# A helical minibinder against a Salmonella cytoplasmic protein

The starting design is a 69-residue minibinder that rests two helices against its target, a cytoplasmic protein from Salmonella enterica.

Target sequence, possibly one domain of the protein: MKIEYQEGGAESRLVITSGFLWWRKHIRLVDEILLRVPELRAVSEGFFIVTTTVSGFAADVLQAEMIVEGLGYKVMNAEMIHNSCMEADK

Starting binder: SPLQPVVNLWRSILRLLARRTRSKGLRAFRELAADMRDRFVRQYVAAGGSEAEANRAFSRLVDEVAREQ

Predicted structure:
């Protein structure tokens, strides 16, 4: 499971990407975020590689990042990845 | 004190913001933090603080985190 923080203009994003073998864990994580930070929105795309984009006000997205880090996940900075991220092509 | 958990949460949020804006400099950090003030104030007041107290506390938190950078 890969988790990325992306700064974007008026809103920020937390992008969660998982293979299909991890889909139950992926869904549980997204549900936990939305339960604890209901101001956020989530949009999921894909079949074999599922990408969920959790977006909203930057403070709310940073709270989501703290939640996932508290569960033991590492969150990457989008700047460290540069333009190698493939979610824009999907 | 029910106010301390709110302060601790927001210190962590601001530290994370600073980490995510490090490459953009301190001005970017302060501008983005300023957009978060109203959310902090609402949570601080909900925990039993006053609005004036909340605004001072937020400013101190922002300055504290900025100095760490």
């Amino acid at each position: 499971m890969k988790i990325e923080y992306q700064e974007g203009g008026a809103e920020s994003r937390l992008v969660i990407t998982s293979g299909f073998l991890w889909w139950r864990k992926h869904i549980r994580l997204v549900d936990e975020i939305l339960l604890r930070v209901p101001e956020l929105r989530a949009v999921s795309e894909g079949f074999f590689i599922v990408t969920t984009t959790v977006s909203g006000f930057a403070a709310d997205v940073l709270q989501a990042e703290m939640i996932v880090e508290g569960l033991g996940y590492k969150v990457m900075n989008a700047e460290m990845i540069h333009n190698s991220c493939m979610e824009a092509d999907k | 004190s029910p106010l301390q958990p709110v302060v601790n949460l927001w210190r962590s949020i601001l530290r994370l913001l600073a980490r995510r804006t490090r490459s953009k400099g301190l001005r970017a950090f302060r501008e983005l933090a300023a957009d978060m003030r109203d959310r902090f104030v609402r949570q601080y007041v909900a925990a039993g603080g006053s609005e004036a107290e909340a605004n001072r506390a937020f400013s101190r938190l922002v300055d504290e985190v900025a100095r760490e950078q």

All structures and binding effects described here are computed predictions, not experimental findings.

Binder helix 1 lies along a target helix. Its Trp10 touches the target's Ala59, Ser12 meets the target's Met66, and Ile13, Leu16 and Leu17 gather around the target's Leu62. Further along the binder, Arg19 and Arg20 form salt bridges with target Glu65 and Glu69, and Lys24 pairs with target Glu7. On binder helix 2, Met36 covers the target's Phe57, Ala58 and Ala59, while Arg39 leans on Phe57 and pairs with the target's Asp60.

Each mutant is made from the best design so far, called the template, and compared with it. Substitutions are always in the binder.

## Helix 1 and the target helix

For Gln4 to Glu, Trp10 to Tyr and Leu16 to Arg together, the model expects binding to fall. Position 4 has no lasting contact in either form, and Tyr10 gives up the contact with target Ala59. Arg16 reaches the target's Glu65, Glu69 and Met66 but leaves Leu62, and binder Arg20 loses its hydrogen bond to the backbone of target Val75. New salt bridges may not repay lost nonpolar packing, although the three substitutions cannot be judged separately.

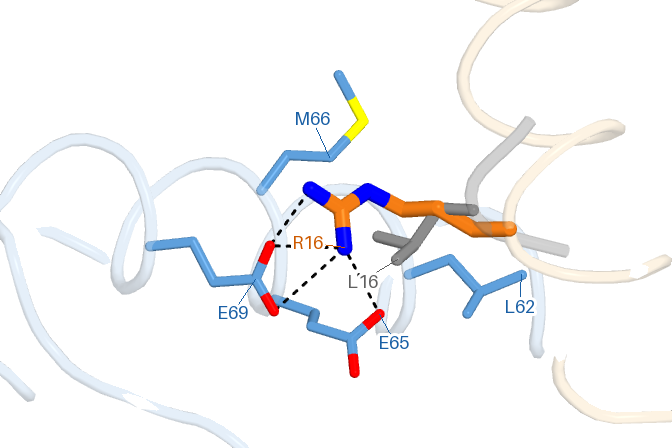
Leu16 to Arg, with the old side chain in gray, the new one in orange, and target Leu62, Glu65, Met66 and Glu69 in blue. In every panel, a dashed line is a polar contact in that particular model; the text counts only contacts that most of the models share.

## Around target Phe57 and Asp60

Given Arg39 to Asn, the model expects greatly diminished binding. Arginine lays its long chain against target Phe57 and offers a positive charge to Asp60. Asparagine is short and neutral, so it probably cannot do either job, though the mutant has no reliable modelled complex in which to check.

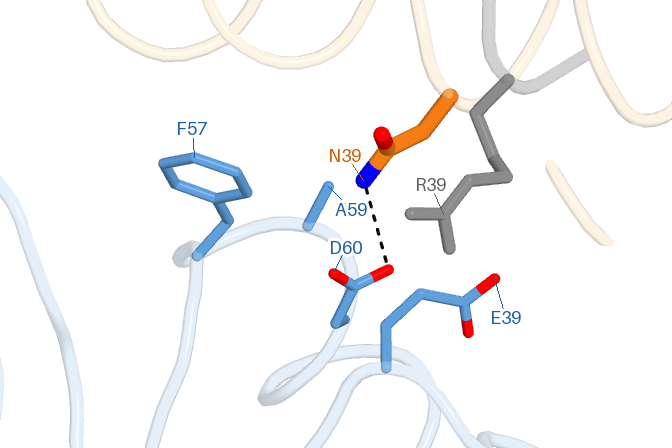
Arg39 to Asn beside target Phe57, Ala59 and Asp60.

With Met36 to Ile and Arg39 to Val, the predicted binding outlook is strongly negative. The binder again cannot be placed with confidence. Both new side chains branch close to the backbone and lack the reach of those that covered target Phe57, and valine has no charge for Asp60. Either substitution could be responsible.

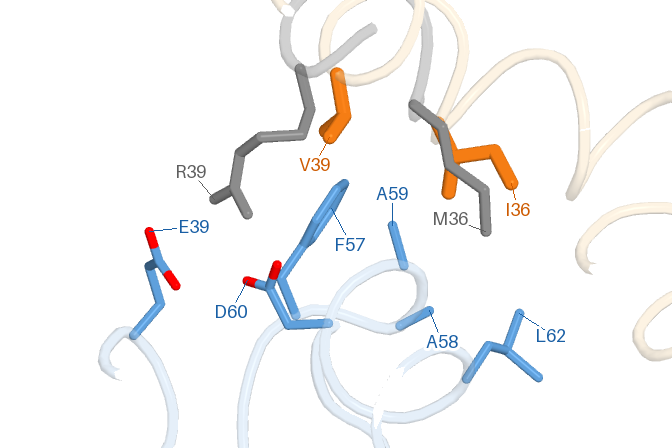
Met36 to Ile and Arg39 to Val near target Phe57, Ala58, Ala59 and Asp60.

Between the template and a mutant with Leu32 to Lys, Asp35 to Gly and Arg39 to Lys, the better predicted binder is the mutant. Leu32 only grazes target Glu7, whereas Lys32 lies against it and forms a salt bridge. Lys39 preserves arginine's contacts with target Phe57 and Asp60, and position 35 stays at the fringe of Phe57. The new charge pair is a plausible source of the gain, but is not tested alone here. All three substitutions enter the template.

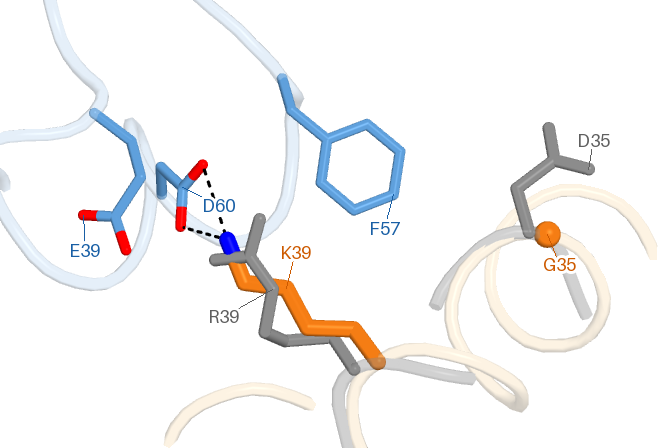
Arg39 to Lys and Asp35 to Gly, with target Glu39, Phe57 and Asp60.

The combination of Ser12 to Glu, Lys24 to Thr and Lys39 to Tyr is predicted to be strongly affinity-reducing. Glu12 still touches target Met66, but Thr24 loses the link to target Glu7. Tyr39 rests on the target's Phe57, Ala59 and Asp60, with a hydrogen bond to Asp60 in place of the salt bridge. Every one of these changes makes the binder less positive, which probably suits this acidic surface poorly.

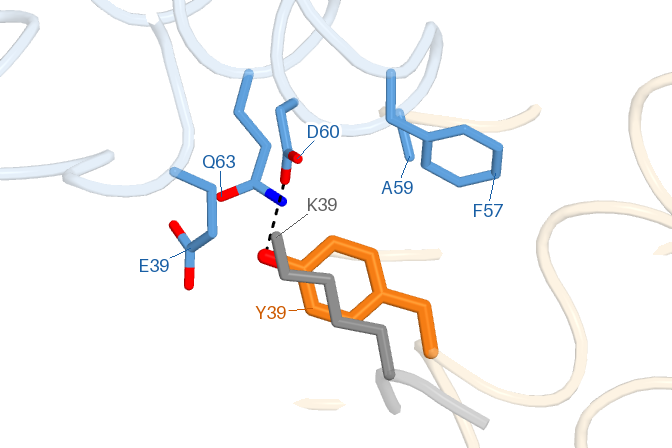
Lys39 to Tyr among target Phe57, Ala59 and Asp60.

## Target Leu62 and the surrounding surface

For Leu9 to Gln, Leu16 to Tyr and Leu17 to Phe, the model expects binding to fall sharply. In the template, Leu9 is peripheral, while Leu16 and Leu17 both fit against target Leu62. Two aromatic rings may crowd that spot, but without a dependable structure of the mutant this remains a guess.

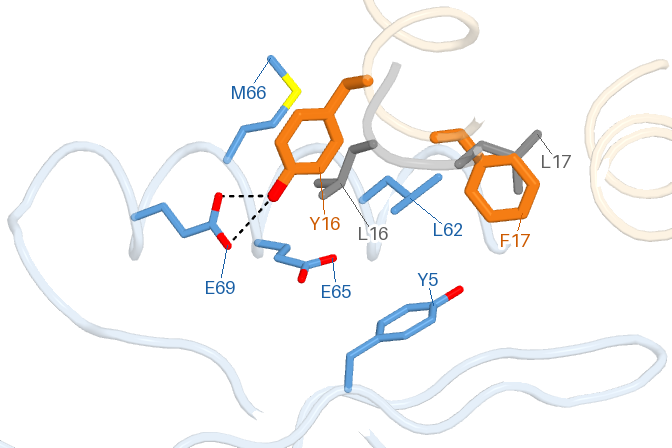
Leu16 to Tyr and Leu17 to Phe near target Tyr5, Leu62 and Glu65.

Given Leu17 to Phe and Arg20 to Thr, the expected binding is much diminished. No convincing bound arrangement emerges. Threonine is presumably too short to replace Arg20, which spans the target's Tyr5, Glu65, Glu69 and Val75 backbone. Phe17 is shared with the previous mutant and may also contribute, though neither case isolates it.

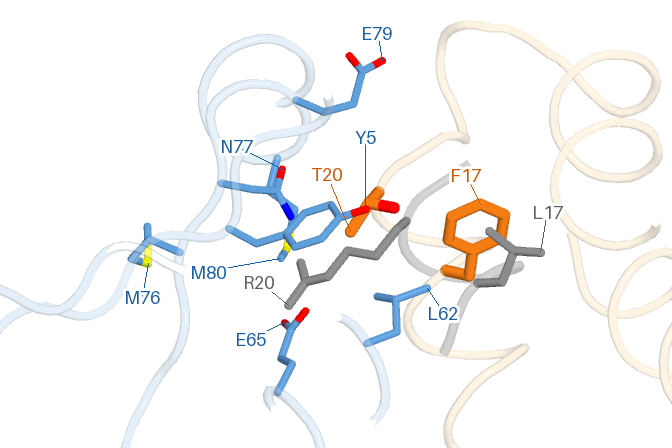
Arg20 to Thr and Leu17 to Phe, with target Tyr5, Leu62, Glu65 and Asn77.

For Leu16 to Gly alone, the computed binding outlook is negative. Leucine sits against target Leu62 and Glu65, while glycine hardly reaches Leu62. Binder Leu9 settles onto target Gln63, evidently without making up the difference. The likely costs are a gap in the interface and a less stable helix, since glycine makes the backbone more flexible.

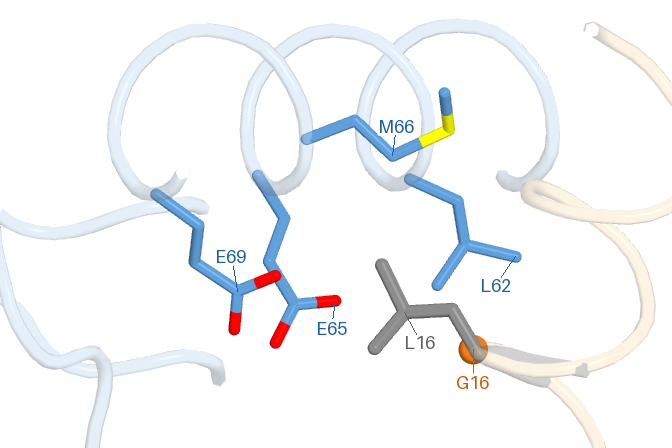
Leu16 to Gly opposite target Leu62, Glu65, Met66 and Glu69.

Of the template and a mutant with Ser12 to Asn and Lys39 to Gln, the template is predicted to bind far better. Asn12 keeps the contact with target Met66, and helix 1 even gains some packing. Gln39, however, trades the salt bridge with target Asp60 for a hydrogen bond, and both it and binder Met36 lose their hold on target Phe57. As with tyrosine, a neutral hydrogen bond at position 39 seems a poor replacement for a charge.

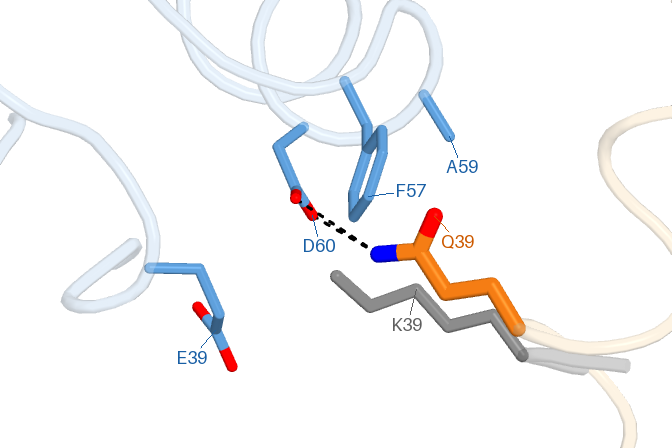
Lys39 to Gln beside target Glu39, Phe57 and Asp60.

The model classes Leu9 to Ile with Arg20 to Met as affinity-reducing. Ile9 remains marginal. Met20 fits against the target's Tyr5, Glu65, Asn77 and Met80 and makes a backbone hydrogen bond with Asn77, but it cannot form arginine's salt bridges. Binder Lys24 also parts from target Glu7, while Lys32 gains a hydrogen bond to the backbone of target Gly8. The added packing appears to be worth less than the lost charge pairing.

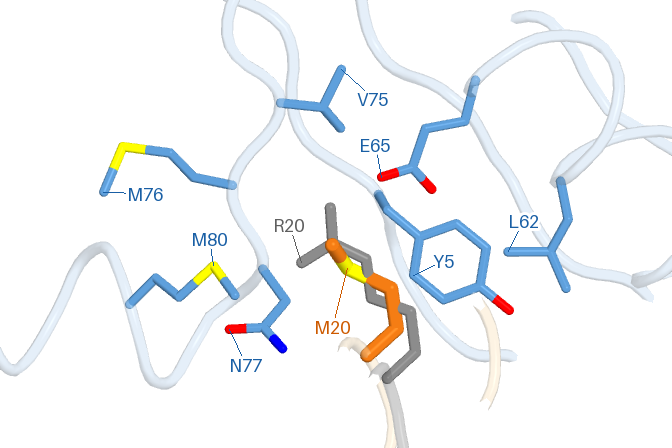
Arg20 to Met among target Tyr5, Glu65, Asn77 and Met80.

## Target Glu7 and the helix around Gln63

For Lys24 to Arg and Met36 to Leu, the model expects binding to fall steeply. The mutant has no trustworthy placement on the target, so its contacts are unknown. Arginine retains the charge that pairs with target Glu7, whereas branched leucine may not follow the surface of target Phe57, Ala58 and Ala59 as flexible methionine does. That casts suspicion on position 36 without settling the matter.

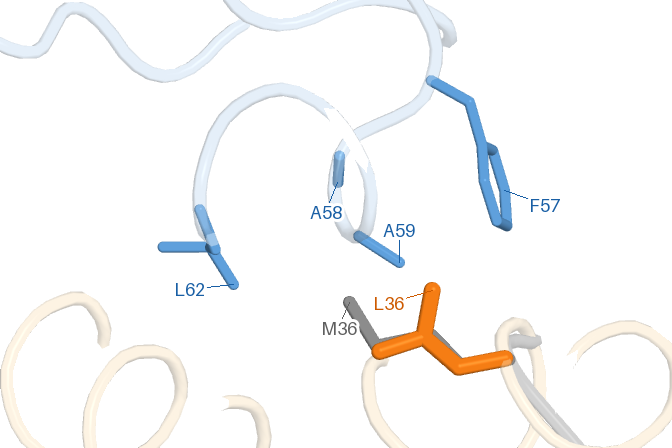
Met36 to Leu, with the mutant laid onto the template's pose, near target Phe57, Ala58, Ala59 and Leu62.

Given Leu9 to Asn and Lys24 to Arg, the model expects improved binding. Leu9 merely brushes target Gln63 and Met66, but Asn9 forms a hydrogen bond with Gln63, matching one polar amide to another. Arg24 maintains the salt bridge to target Glu7. Elsewhere, binder Ile13 gains contact with Met66, and Lys32 lies less closely against Glu7. Both substitutions join the template, and the tolerance of Arg24 here further implicates Leu36 in the previous mutant.

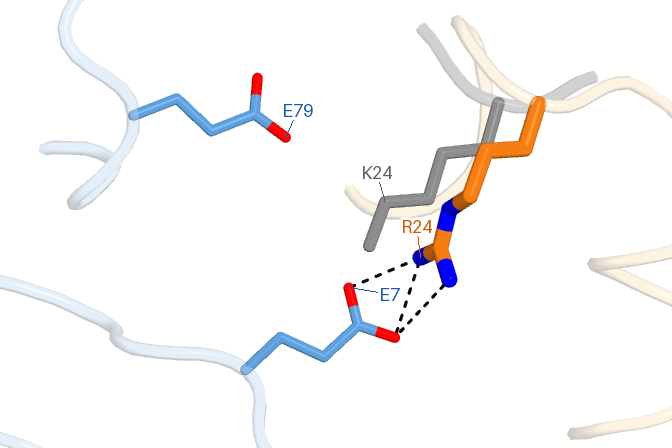
Lys24 to Arg with target Glu7 and Glu79.

With Ile13 to Leu, the predicted binding outlook is positive. Isoleucine contacts target Leu62 and Met66, and leucine adds Gln63, although binder Trp10 loosens from target Ala59. Moving the branch one carbon away from the backbone probably improves the fit, and leucine also tends to favor helices. Leu13 is carried forward.

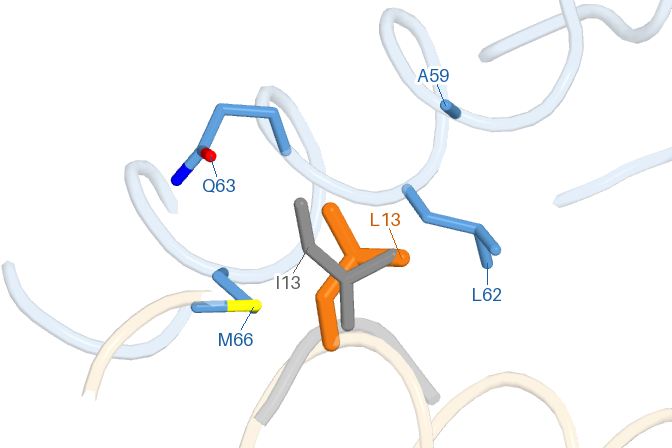
Ile13 to Leu against target Ala59, Leu62, Gln63 and Met66.

Between the template and a mutant with Asn9 to Arg, Trp10 to Tyr and Ser12 to Pro, the better modelled binder is the template, by a wide margin. The mutant's bound position is uncertain. Proline lacks the backbone hydrogen needed within a helix, so Pro12 may distort the segment facing target Met66. Replacing Asn9, the partner of target Gln63, could add to the cost.

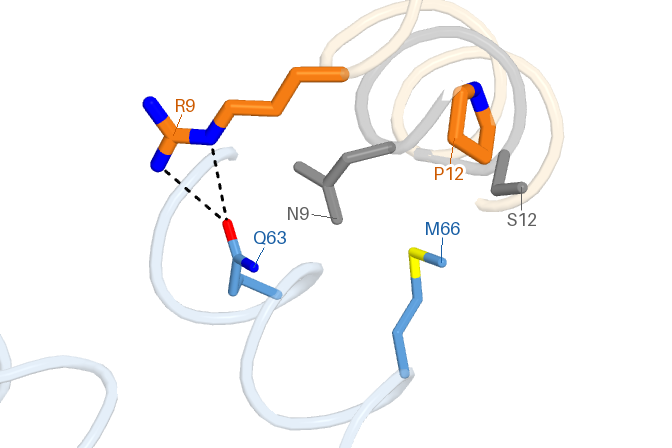
Asn9 to Arg and Ser12 to Pro opposite target Gln63 and Met66.

Asn9 to Gln with Leu16 to Phe is computed to be strongly affinity-reducing. The longer Gln9 loses the hydrogen bond to target Gln63. Phe16 keeps target Leu62 and Glu65 and extends to Met66 and Glu69, but binder Leu13 loses Met66, and binder Met36 exchanges target Phe57 for Leu62. A larger side chain can touch more of the target while, perhaps, unsettling its neighbors.

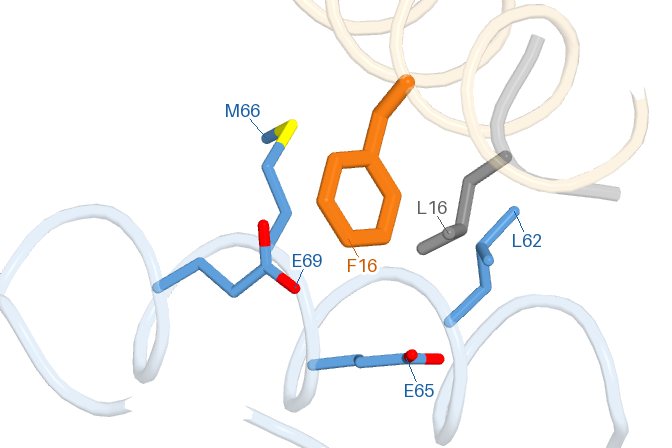
Leu16 to Phe over target Leu62, Glu65, Met66 and Glu69.

For Lys32 to Asn, the model expects binding to fall. Lysine's salt bridge with target Glu7 disappears, and asparagine finds no stable partner. A salt bridge gained between binder Arg19 and target Glu65 does not appear to compensate. This single substitution supports the idea that Lys32 contributed to the earlier gain.

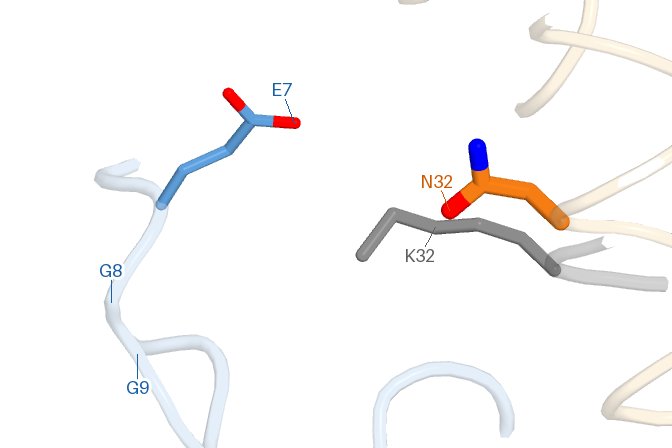
Lys32 to Asn beside target Glu7, Gly8 and Gly9.

Given Arg24 to Lys, the expected binding is essentially unaltered, and the template keeps arginine. Either side chain pairs with target Glu7. Binder Lys32 regains its packing on Glu7, while Met36 loses contact with target Phe57. Since the two basic residues seem interchangeable at position 24, Asn9 is the likelier source of the improvement it shared with Arg24.

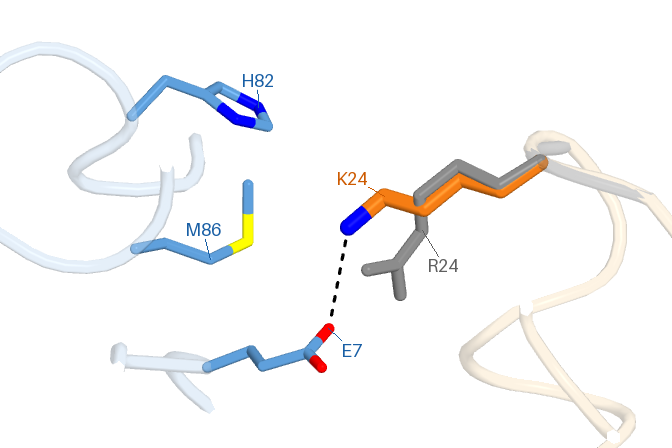
Arg24 to Lys, with the template laid onto the mutant's pose, near target Glu7, His82 and Met86.

## The interface as a whole

The best design overall is: SPLQPVVNNWRSLLRLLARRTRSRGLRAFREKAAGMRDKFVRQYVAAGGSEAEANRAFSRLVDEVAREQ

It differs from the start at Asn9, Leu13, Arg24, Lys32, Gly35 and Lys39. It is predicted to bind far better than the starting design, and its interface is modelled with confidence.

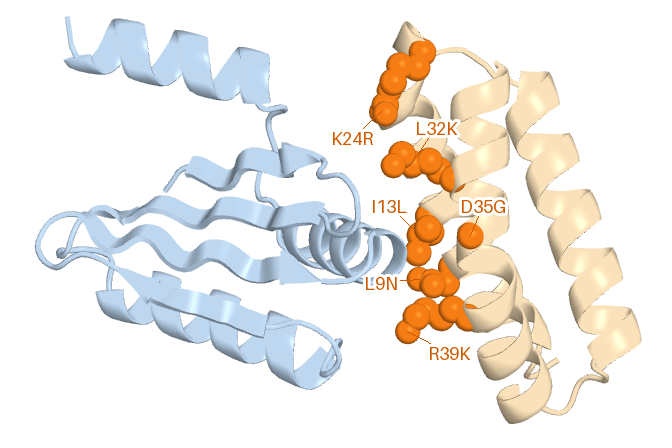
The final complex, with the target in pale blue, the binder in pale orange and the side chains that differ from the start as orange spheres.

The predictions favor a center of medium-sized nonpolar side chains: leucines at binder positions 13, 16 and 17 around target Leu62, and methionine at 36 over target Phe57, Ala58 and Ala59. Beside this center, small polar residues fit well, with Asn9 bonding to target Gln63 and Ser12 resting on target Met66.

They also favor long, positively charged side chains facing the target's acids: arginine at binder position 20 for Glu65, arginine or lysine at 24 and lysine at 32 for Glu7, and lysine or arginine at 39 to cross Phe57 and reach Asp60.

The clearest things to avoid are a short, neutral residue at 39 or 32 and removal of the side chain at 16, each of which lowers predicted binding on its own. Combined substitutions argue, less directly, against aromatic rings at 16 and 17, branched residues at 36, loss of charge at 20 or 24, and proline within helix 1.